# Substitutions in a nanobody against a heavy-metal-associated domain

The target is a heavy-metal-associated domain-containing protein from Bacteroidota.

Target sequence: METQTVEVFKTNVKQKRQAKRLLNILSQQFPLCRINFDLEDCDKILRVEGNNIRHEKITALVTGHGYRCDILE

Starting nanobody, numbered sequentially along the chain: QVQLQESGGGLVQPGGSLRLSCAASGDTLFIPKMGWYRQAPGHQRELVAVKRYSSGAKYTESVKGRFTISRDNARKMVYLQMNSLKPEDTAVYYCNARAYTGVISVDDEDEYWGQGTQVTVSS

Structure prediction before any mutation:
């Protein structure tokens, strides 16, 4: 049985437009995941929920587009 | 959907303390914002304290220094430690949570409420 997990990241994404652009990219790479930004949190939270999430791929994508992205434990 | 269950209310003398607890359950692995509201008879429901996942807490002015909100994110719990209680703190206290509305979103949240727990401060 597959188990849903969630990965939570601290980012430096400041604007909704930037977040929406990243969400578009992330949703293409992770089409079965729930992906949300909470820019009202001081850590500009990125959250990805799904099965078998590979957090290294997420951080690589976000950093590859010029933003910081660190796992928040 | 998210269900919220409060506990910890009761009757206490002025100057006393109570700790409220709220457990979240249902279809959520992550809750971006949790908090407490209260409603006294004849008044509108008002914010008491709120805390996001990572950010610091926010409080209404009348409770600053006396009340402390905290979260256990792993257990999806929020707590309200109420010290130096006053008669004007008498109210039904409601747990509140916000959860994401969509599969893909930015700052788009639904709001959920508990059933409330009575706090009575009386000499």
């Amino acid at each position: 049985m597959e188990t849903q997990t969630v990965e939570v990241f601290k980012t430096n994404v400041k604007q909704k437009r930037q977040a929406k652009r990243l969400l578009n990219i992330l949703s293409q790479q992770f089409p079965l995941c729930r992906i949300n930004f909470d820019l009202e949190d001081c850590d500009k939270i990125l959250r990805v929920e799904g099965n078998n999430i590979r957090h290294e791929k997420i951080t690589a994508l976000v950093t590859g587009h010029g933003y910081r992205c660190d796992i928040l434990e | 959907q998210v269900q919220l269950q409060e506990s910890g209310g009761g009757l206490v003398q002025p100057g006393g303390s109570l700790r409220l607890s709220c457990a979240a359950s249902g279809d959520t692995l992550f809750i971006p914002k949790m908090g407490w509201y209260r409603q006294a008879p004849g008044h509108q429901r008002e914010l008491v304290a709120v805390k996001r996942y990572s950010s610091g807490a926010k409080y209404t002015e009348s409770v600053k220094g006396r009340f402390t909100i905290s979260r256990d994110n792993a257990r999806k719990m929020v707590y309200l430690q109420m010290n130096s209680l006053k008669p004007e703190d008498t109210a039904v206290y409601y747990c509140n949570a916000r959860a994401y509305t969509g599969v893909i979103s930015v700052d788009d949240e639904d709001e959920y409420w508990g059933q409330g727990t009575q706090v009575t401060v009386s000499s």

Every structure and binding outcome here is a computed prediction, not a measurement.

1. How does p.Ser54Ala change affinity for the target? Prediction: it probably lowers it. In the binder's CDR2, Ser54 hydrogen-bonds to target Asp43 and, through its backbone, to Asp41. Alanine loses both bonds and only grazes target Leu72. This acidic loop seems to favor a hydroxyl partner. The starting design remains the current lead.

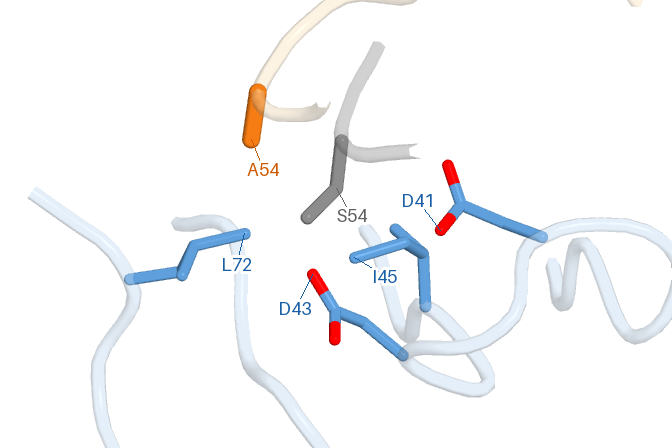
The site of p.Ser54Ala near target Asp41, Asp43 and Leu72, with the old side chain in gray, the new in orange and target residues in blue. Only one of the repeated predictions is pictured each time, with dashes for its possible hydrogen bonds; a bond that most other predictions lack is treated as absent in the text.

2. Were the binder to carry p.Val106Tyr, how would it fare against the current lead? Prediction: likely worse. Val106 in CDR3 nestles among target Lys16, Ala19, Phe37 and Leu39. The mutant cannot be placed reliably, so its contacts are unknown, but a tyrosine ring may be too bulky for this largely nonpolar site. Valine stays.

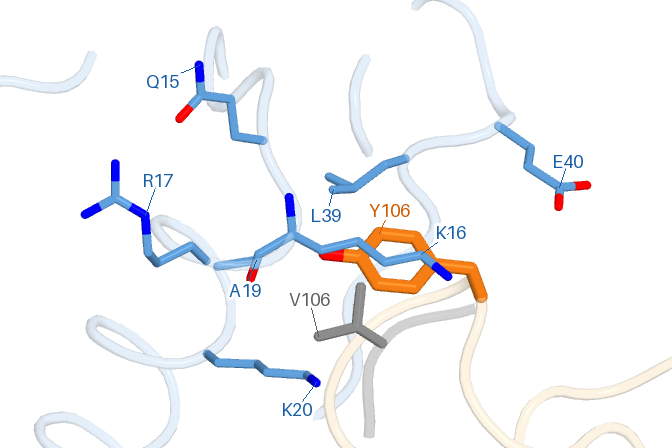
The p.Val106Tyr mutant overlaid on the earlier pose, near target Lys16, Ala19, Lys20 and Leu39.

3. If p.Gly56Ala were the only difference from the current lead, would binding remain the same? Prediction: no, it would increase. Neither residue at this CDR2 position touches the target consistently. Elsewhere, binder Asp27 gains a backbone hydrogen bond to target Arg34 and binder Tyr53 meets target Ile45, while binder Ser55 loses a bond to target Asp41. The benefit may be indirect, since alanine restricts a loop more than glycine does. This mutant becomes the current lead.

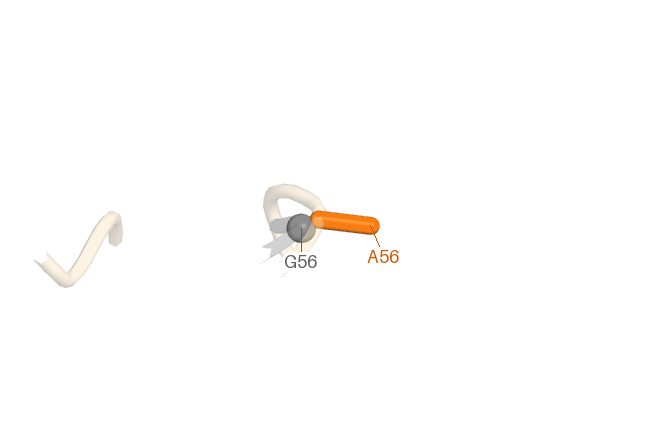
The site of p.Gly56Ala, with no target residue close enough to be drawn.

4. How would p.Val103Ala change the interaction with the target? Prediction: it would strengthen it. Both residues at this CDR3 position rest against target Arg34 and pair backbone to backbone with Ile35. Neighboring binder Ile104 loses touch with target Ser27. These contacts do not explain the gain. Ala103 is carried forward.

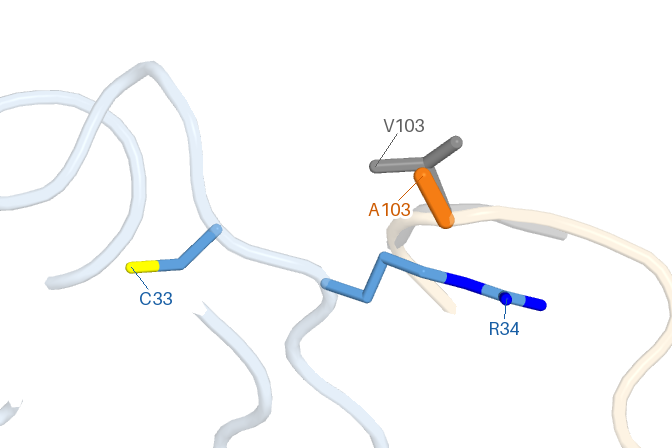
The site of p.Val103Ala beside target Cys33 and Arg34.

5. Weaker or stronger: the binder with p.Pro32Trp, p.Arg52Lys and p.Ile104Thr? Prediction: much weaker. In the current lead, Pro32 in CDR1 brushes target Asp38, Arg52 in CDR2 forms a salt bridge with that same aspartate, and Ile104 in CDR3 lies against target Leu23 and Ile35. The mutant has no dependable pose. Added bulk, a shorter cation or reduced hydrophobic surface could each contribute, and this mutant cannot separate them. None is kept.

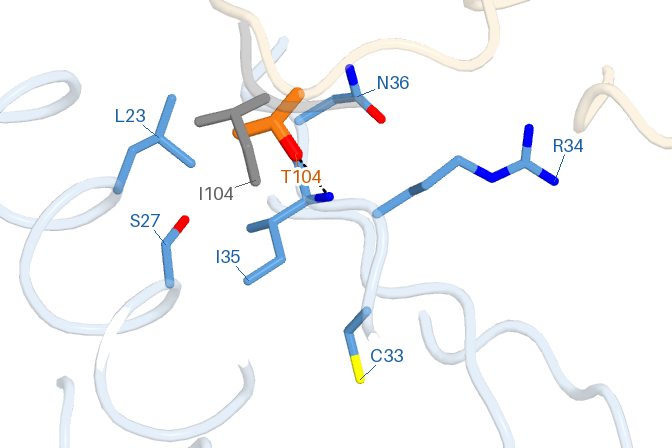
The site of p.Ile104Thr near target Leu23, Ser27 and Ile35.

6. How does p.Ser54Trp change affinity for the target? Prediction: it probably lowers it sharply. Tryptophan reaches target Val8, Ile45 and Leu72 but gives up serine's hydrogen bonds to Asp41 and Asp43. Binder Thr28 and Leu29 also lose contacts. Since a small and a large replacement both drop the same bonds, those bonds appear to matter more here than extra nonpolar contact. Serine stays.

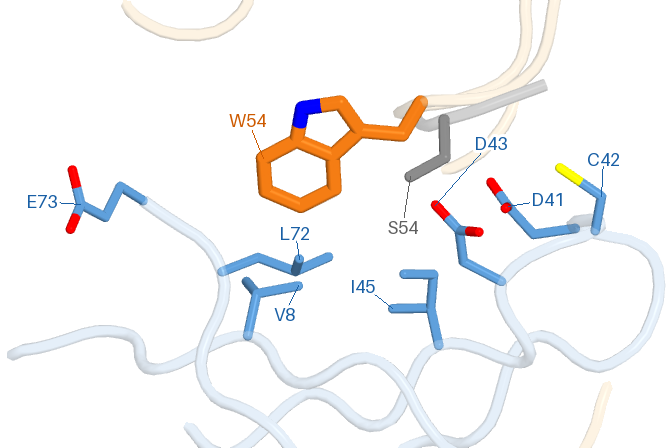
The site of p.Ser54Trp among target Val8, Asp41, Asp43, Ile45 and Leu72.

7. Were the binder to carry p.Phe30Trp, p.Tyr100Ala and p.Ala103Val, how would it fare against the current lead? Prediction: likely better. Phe30 in CDR1 touches target Val8 and Arg47, whereas Trp30 spreads across Asn36, Phe37, Asp38, Ile45 and Arg47. In CDR3, Ala100 gives up most of tyrosine's contact with target Asn36 and Arg47, and Val103 keeps alanine's contacts. Tryptophan may be using space that Tyr100 vacates, but this mutant alone cannot assign credit. All three substitutions enter the current lead.

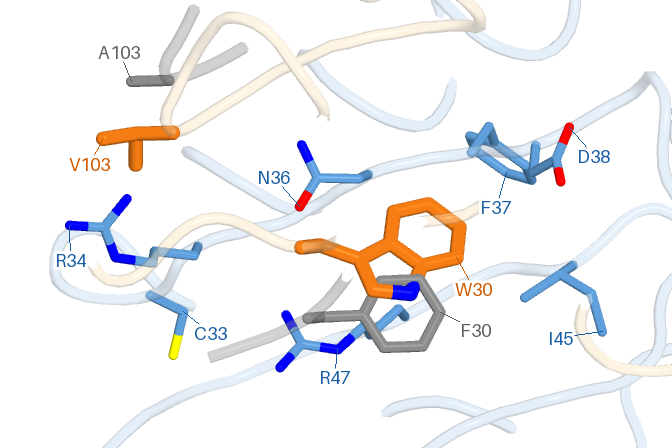
The sites of p.Phe30Trp and p.Ala103Val, with the old binder overlaid on the new pose, near target Arg34, Asn36, Asp38, Ile45 and Arg47.

8. If p.Asp107Phe were the only difference from the current lead, would binding remain the same? Prediction: no, it would decrease. Asp107 in CDR3 sits close to the like charges of target Asp38 and Glu40, yet it pairs with the backbone of Phe37 and hydrogen-bonds to that of Leu39. Phenylalanine loses both links and touches only target Lys16 and Glu40. The bonds seem to outweigh any repulsion, and aspartate stays.

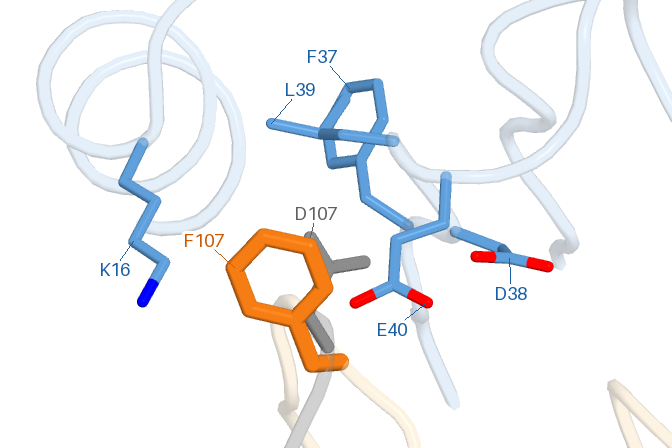
The site of p.Asp107Phe near target Lys16, Phe37, Asp38, Leu39 and Glu40.

9. How would p.Trp30Phe change the interaction with the target? Prediction: it would weaken it. Of the target residues under tryptophan, phenylalanine retains only Arg47, and binder Thr28 loses its backbone bond to target Arg34. This reversal isolates one substitution from mutant 7 and supports a role for the larger ring, which probably covers the target's strands better. Trp30 stays.

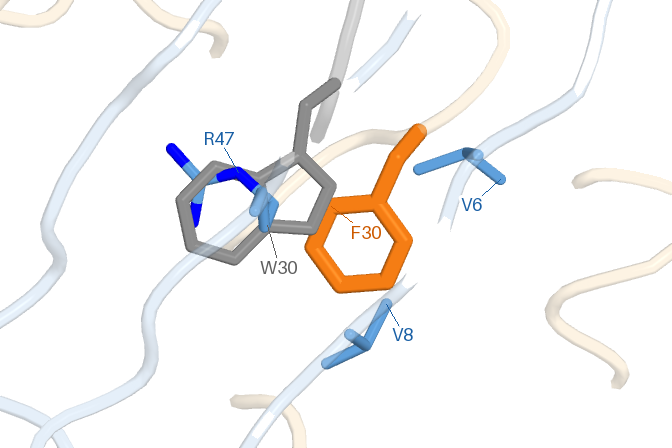
The site of p.Trp30Phe, with the old binder overlaid on the new pose, near target Val6, Val8 and Arg47.

10. Weaker or stronger: the binder with p.Val103Tyr? Prediction: stronger. Tyrosine preserves the backbone pairing with target Ile35 and the contact with Arg34, and adds a hydrogen bond to that arginine. A ring with a polar tip suits arginine's long, charged side chain. Alanine also outperforms valine in mutant 4, so size alone is unlikely to be the reason. Tyr103 joins the current lead.

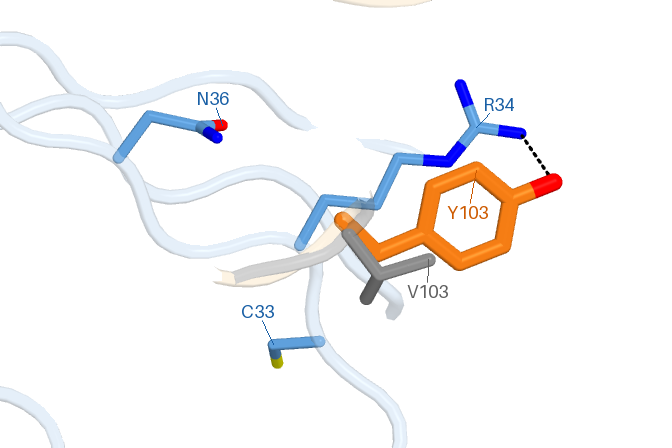
The site of p.Val103Tyr beside target Cys33, Arg34 and Asn36.

11. How does combining p.Ser55Arg, p.Gly102Ala and p.Asp107Glu change affinity for the target? Prediction: it probably lowers it greatly. Binder Ser55 hydrogen-bonds to the backbone of target Cys42, Gly102 bonds to target Asn36, and Asp107 to target Phe37 and Leu39. The replacements lose all these bonds and barely reach the target, and the pose shifts. The small original residues may allow a closer fit, though no single substitution can be blamed. The current lead is unchanged.

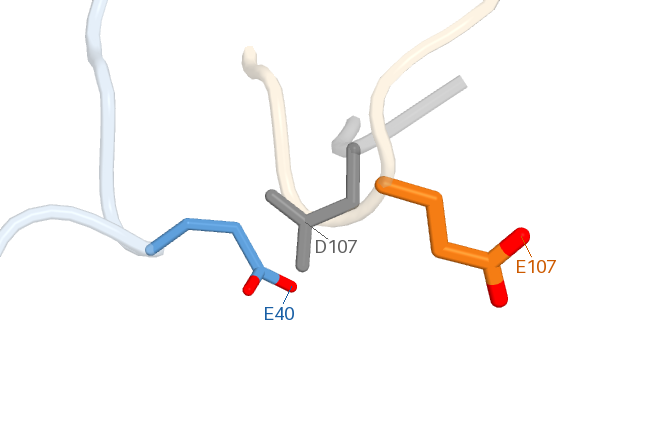
The site of p.Asp107Glu near target Glu40, with the old binder overlaid on the new pose.

12. Were the binder to carry p.Arg52Lys, how would it fare against the current lead? Prediction: likely far worse. Lysine still touches target Asp41 and bonds to the backbone of Glu40, but the salt bridge to Asp38 disappears. Binder Trp30 also loses target Asn36, Phe37 and Asp38. Positive charge alone seems insufficient, and arginine's reach and broad guanidinium group may hold this region together. Arg52 stays.

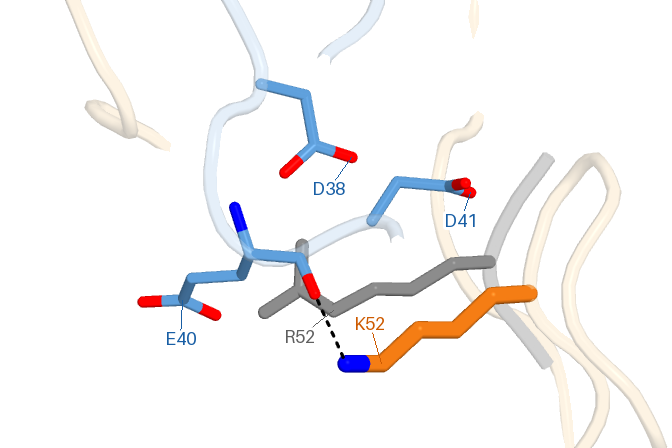
The site of p.Arg52Lys near target Asp38, Glu40 and Asp41.

13. If p.Arg52Lys, p.Tyr103Ile and p.Val106Ile were the only differences from the current lead, would binding remain the same? Prediction: no, it would fall steeply. Lys52 again lacks the bridge to target Asp38, and Ile103 lacks tyrosine's hydrogen bond to target Arg34. Ile106 keeps valine's contacts except target Lys16. The lysine causes a large predicted loss by itself, so this result says little about either isoleucine. None is kept.

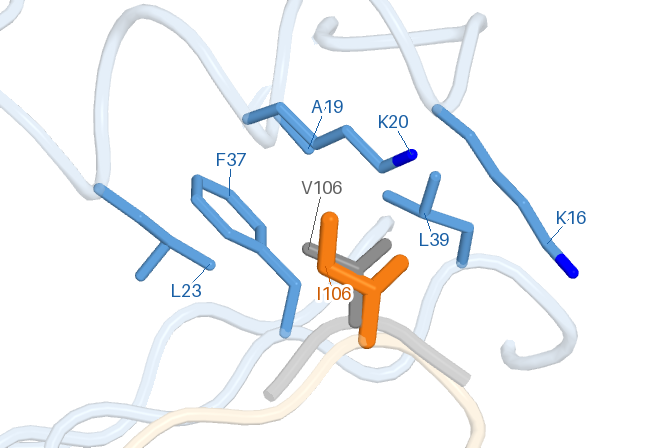
The site of p.Val106Ile among target Lys16, Ala19, Lys20, Leu23, Phe37 and Leu39.

14. How would p.Tyr103Asp change the interaction with the target? Prediction: it would weaken it greatly. An acid might seem a natural partner for target Arg34, but no salt bridge forms. Aspartate loses the contacts with Arg34 and Ile35 and pairs with the backbone of target Phe37 instead. This suggests that CDR3 slips out of register, perhaps because aspartate is poorly suited to strand pairing. Tyrosine stays.

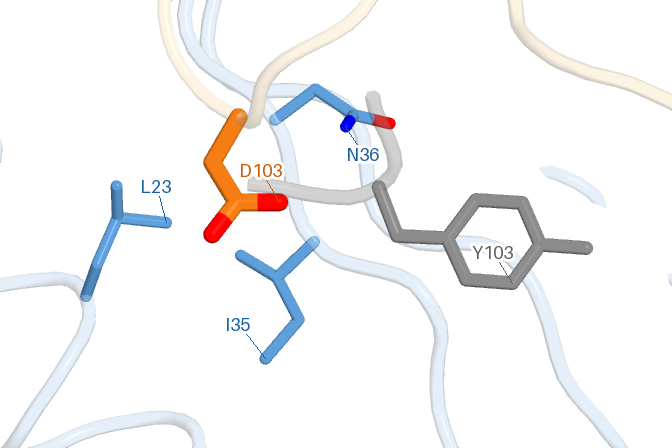
The site of p.Tyr103Asp, with the old binder overlaid on the new pose, near target Leu23, Ile35 and Asn36.

15. Weaker or stronger: the binder with p.Pro32Gly? Prediction: much weaker. Pro32 now rests against target Asp38, which glycine hardly reaches. Binder Trp30 loses target Phe37 but gains a hydrogen bond to Asp38, and binder Arg52 gains a salt bridge to target Glu40. These mixed changes do not account for so large a loss, though proline's rigid ring may help hold CDR1 in shape. Proline stays.

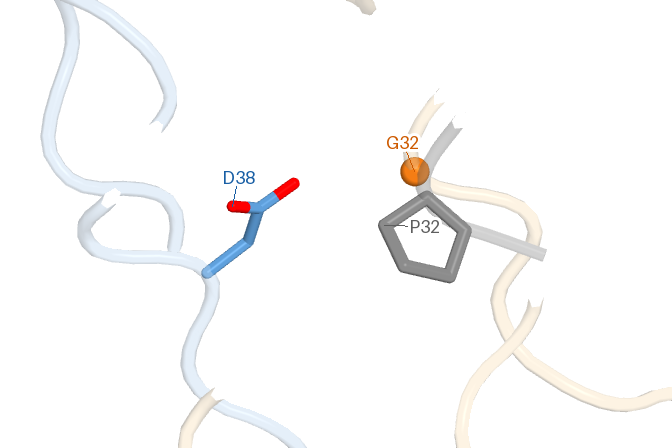
The site of p.Pro32Gly beside target Asp38.

16. How does p.Tyr103Leu change affinity for the target? Prediction: it probably lowers it. Leucine keeps the pairing with target Ile35 and lies against Arg34, but its side chain cannot hydrogen-bond. Binder Gly102 also switches its backbone bond from target Asn36 to Arg34. The loss is milder than with aspartate, consistent with the strand staying in register while tyrosine's extra bond is forfeited. The current lead stands.

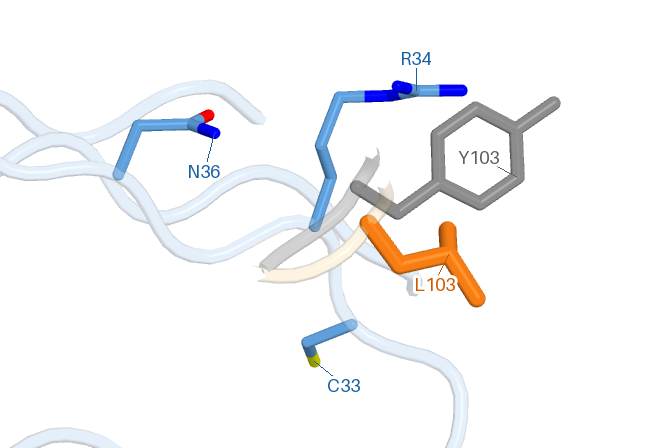
The site of p.Tyr103Leu beside target Cys33, Arg34 and Asn36.

17. Were the binder to carry p.Tyr53Ala, how would it fare against the current lead? Prediction: likely far worse. Tyr53 in CDR2 covers target Val8, Ile45 and Leu72. Alanine keeps the backbone bond to target Asp41 but reaches only Ile45 in that patch, and binder Trp30 loses target Phe37 and Asp38. This hydrophobic surface appears to need a large side chain. Tyrosine stays.

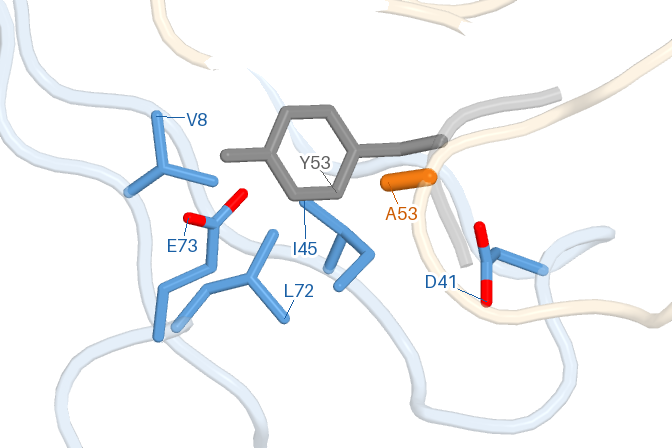
The site of p.Tyr53Ala near target Val8, Asp41, Ile45 and Leu72.

The best design overall is mutant 10, which differs from the start by p.Phe30Trp, p.Gly56Ala, p.Tyr100Ala and p.Val103Tyr. It is predicted to bind far better than the starting nanobody, with a confidently modelled interface.

Final sequence: QVQLQESGGGLVQPGGSLRLSCAASGDTLWIPKMGWYRQAPGHQRELVAVKRYSSAAKYTESVKGRFTISRDNARKMVYLQMNSLKPEDTAVYYCNARAATGYISVDDEDEYWGQGTQVTVSS

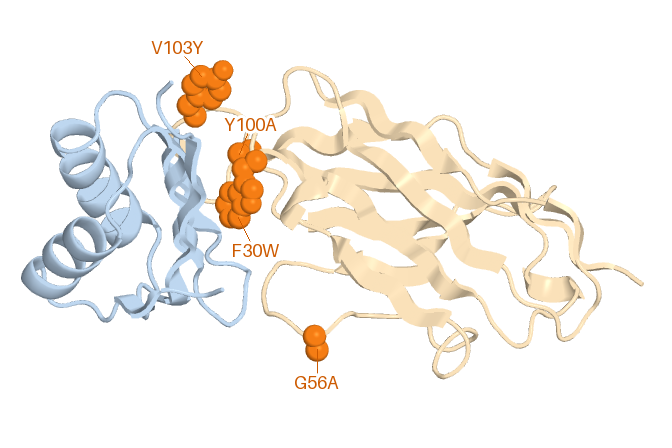
The final complex, with the target in pale blue, the binder in pale orange and side chains that differ from the start as orange spheres.

Against this target, the predictions favor a CDR3 whose backbone pairs with target Ile35 and Phe37 through binder positions 103, 105 and 107. Along that stretch they favor tyrosine at 103 to engage target Arg34, a compact hydrophobic residue such as valine at 106, and aspartate at 107 despite the nearby acids.

In CDR1 and CDR2, they favor tryptophan at binder position 30 across the target's strands, proline at 32, and tyrosine at 53 over target Val8, Ile45 and Leu72. The target's acidic loop is best met by arginine at binder position 52, bridging to Asp38, and serine at 54, bonding to Asp41 and Asp43. Alanine at 56 seems to help indirectly, while alanine at 100 is never tested alone.

The predictions argue against bulky rings at binder positions 54, 106 and 107, against shrinking 30, 32, 53 or 54, and against choosing by charge alone, as with lysine at 52 or aspartate at 103.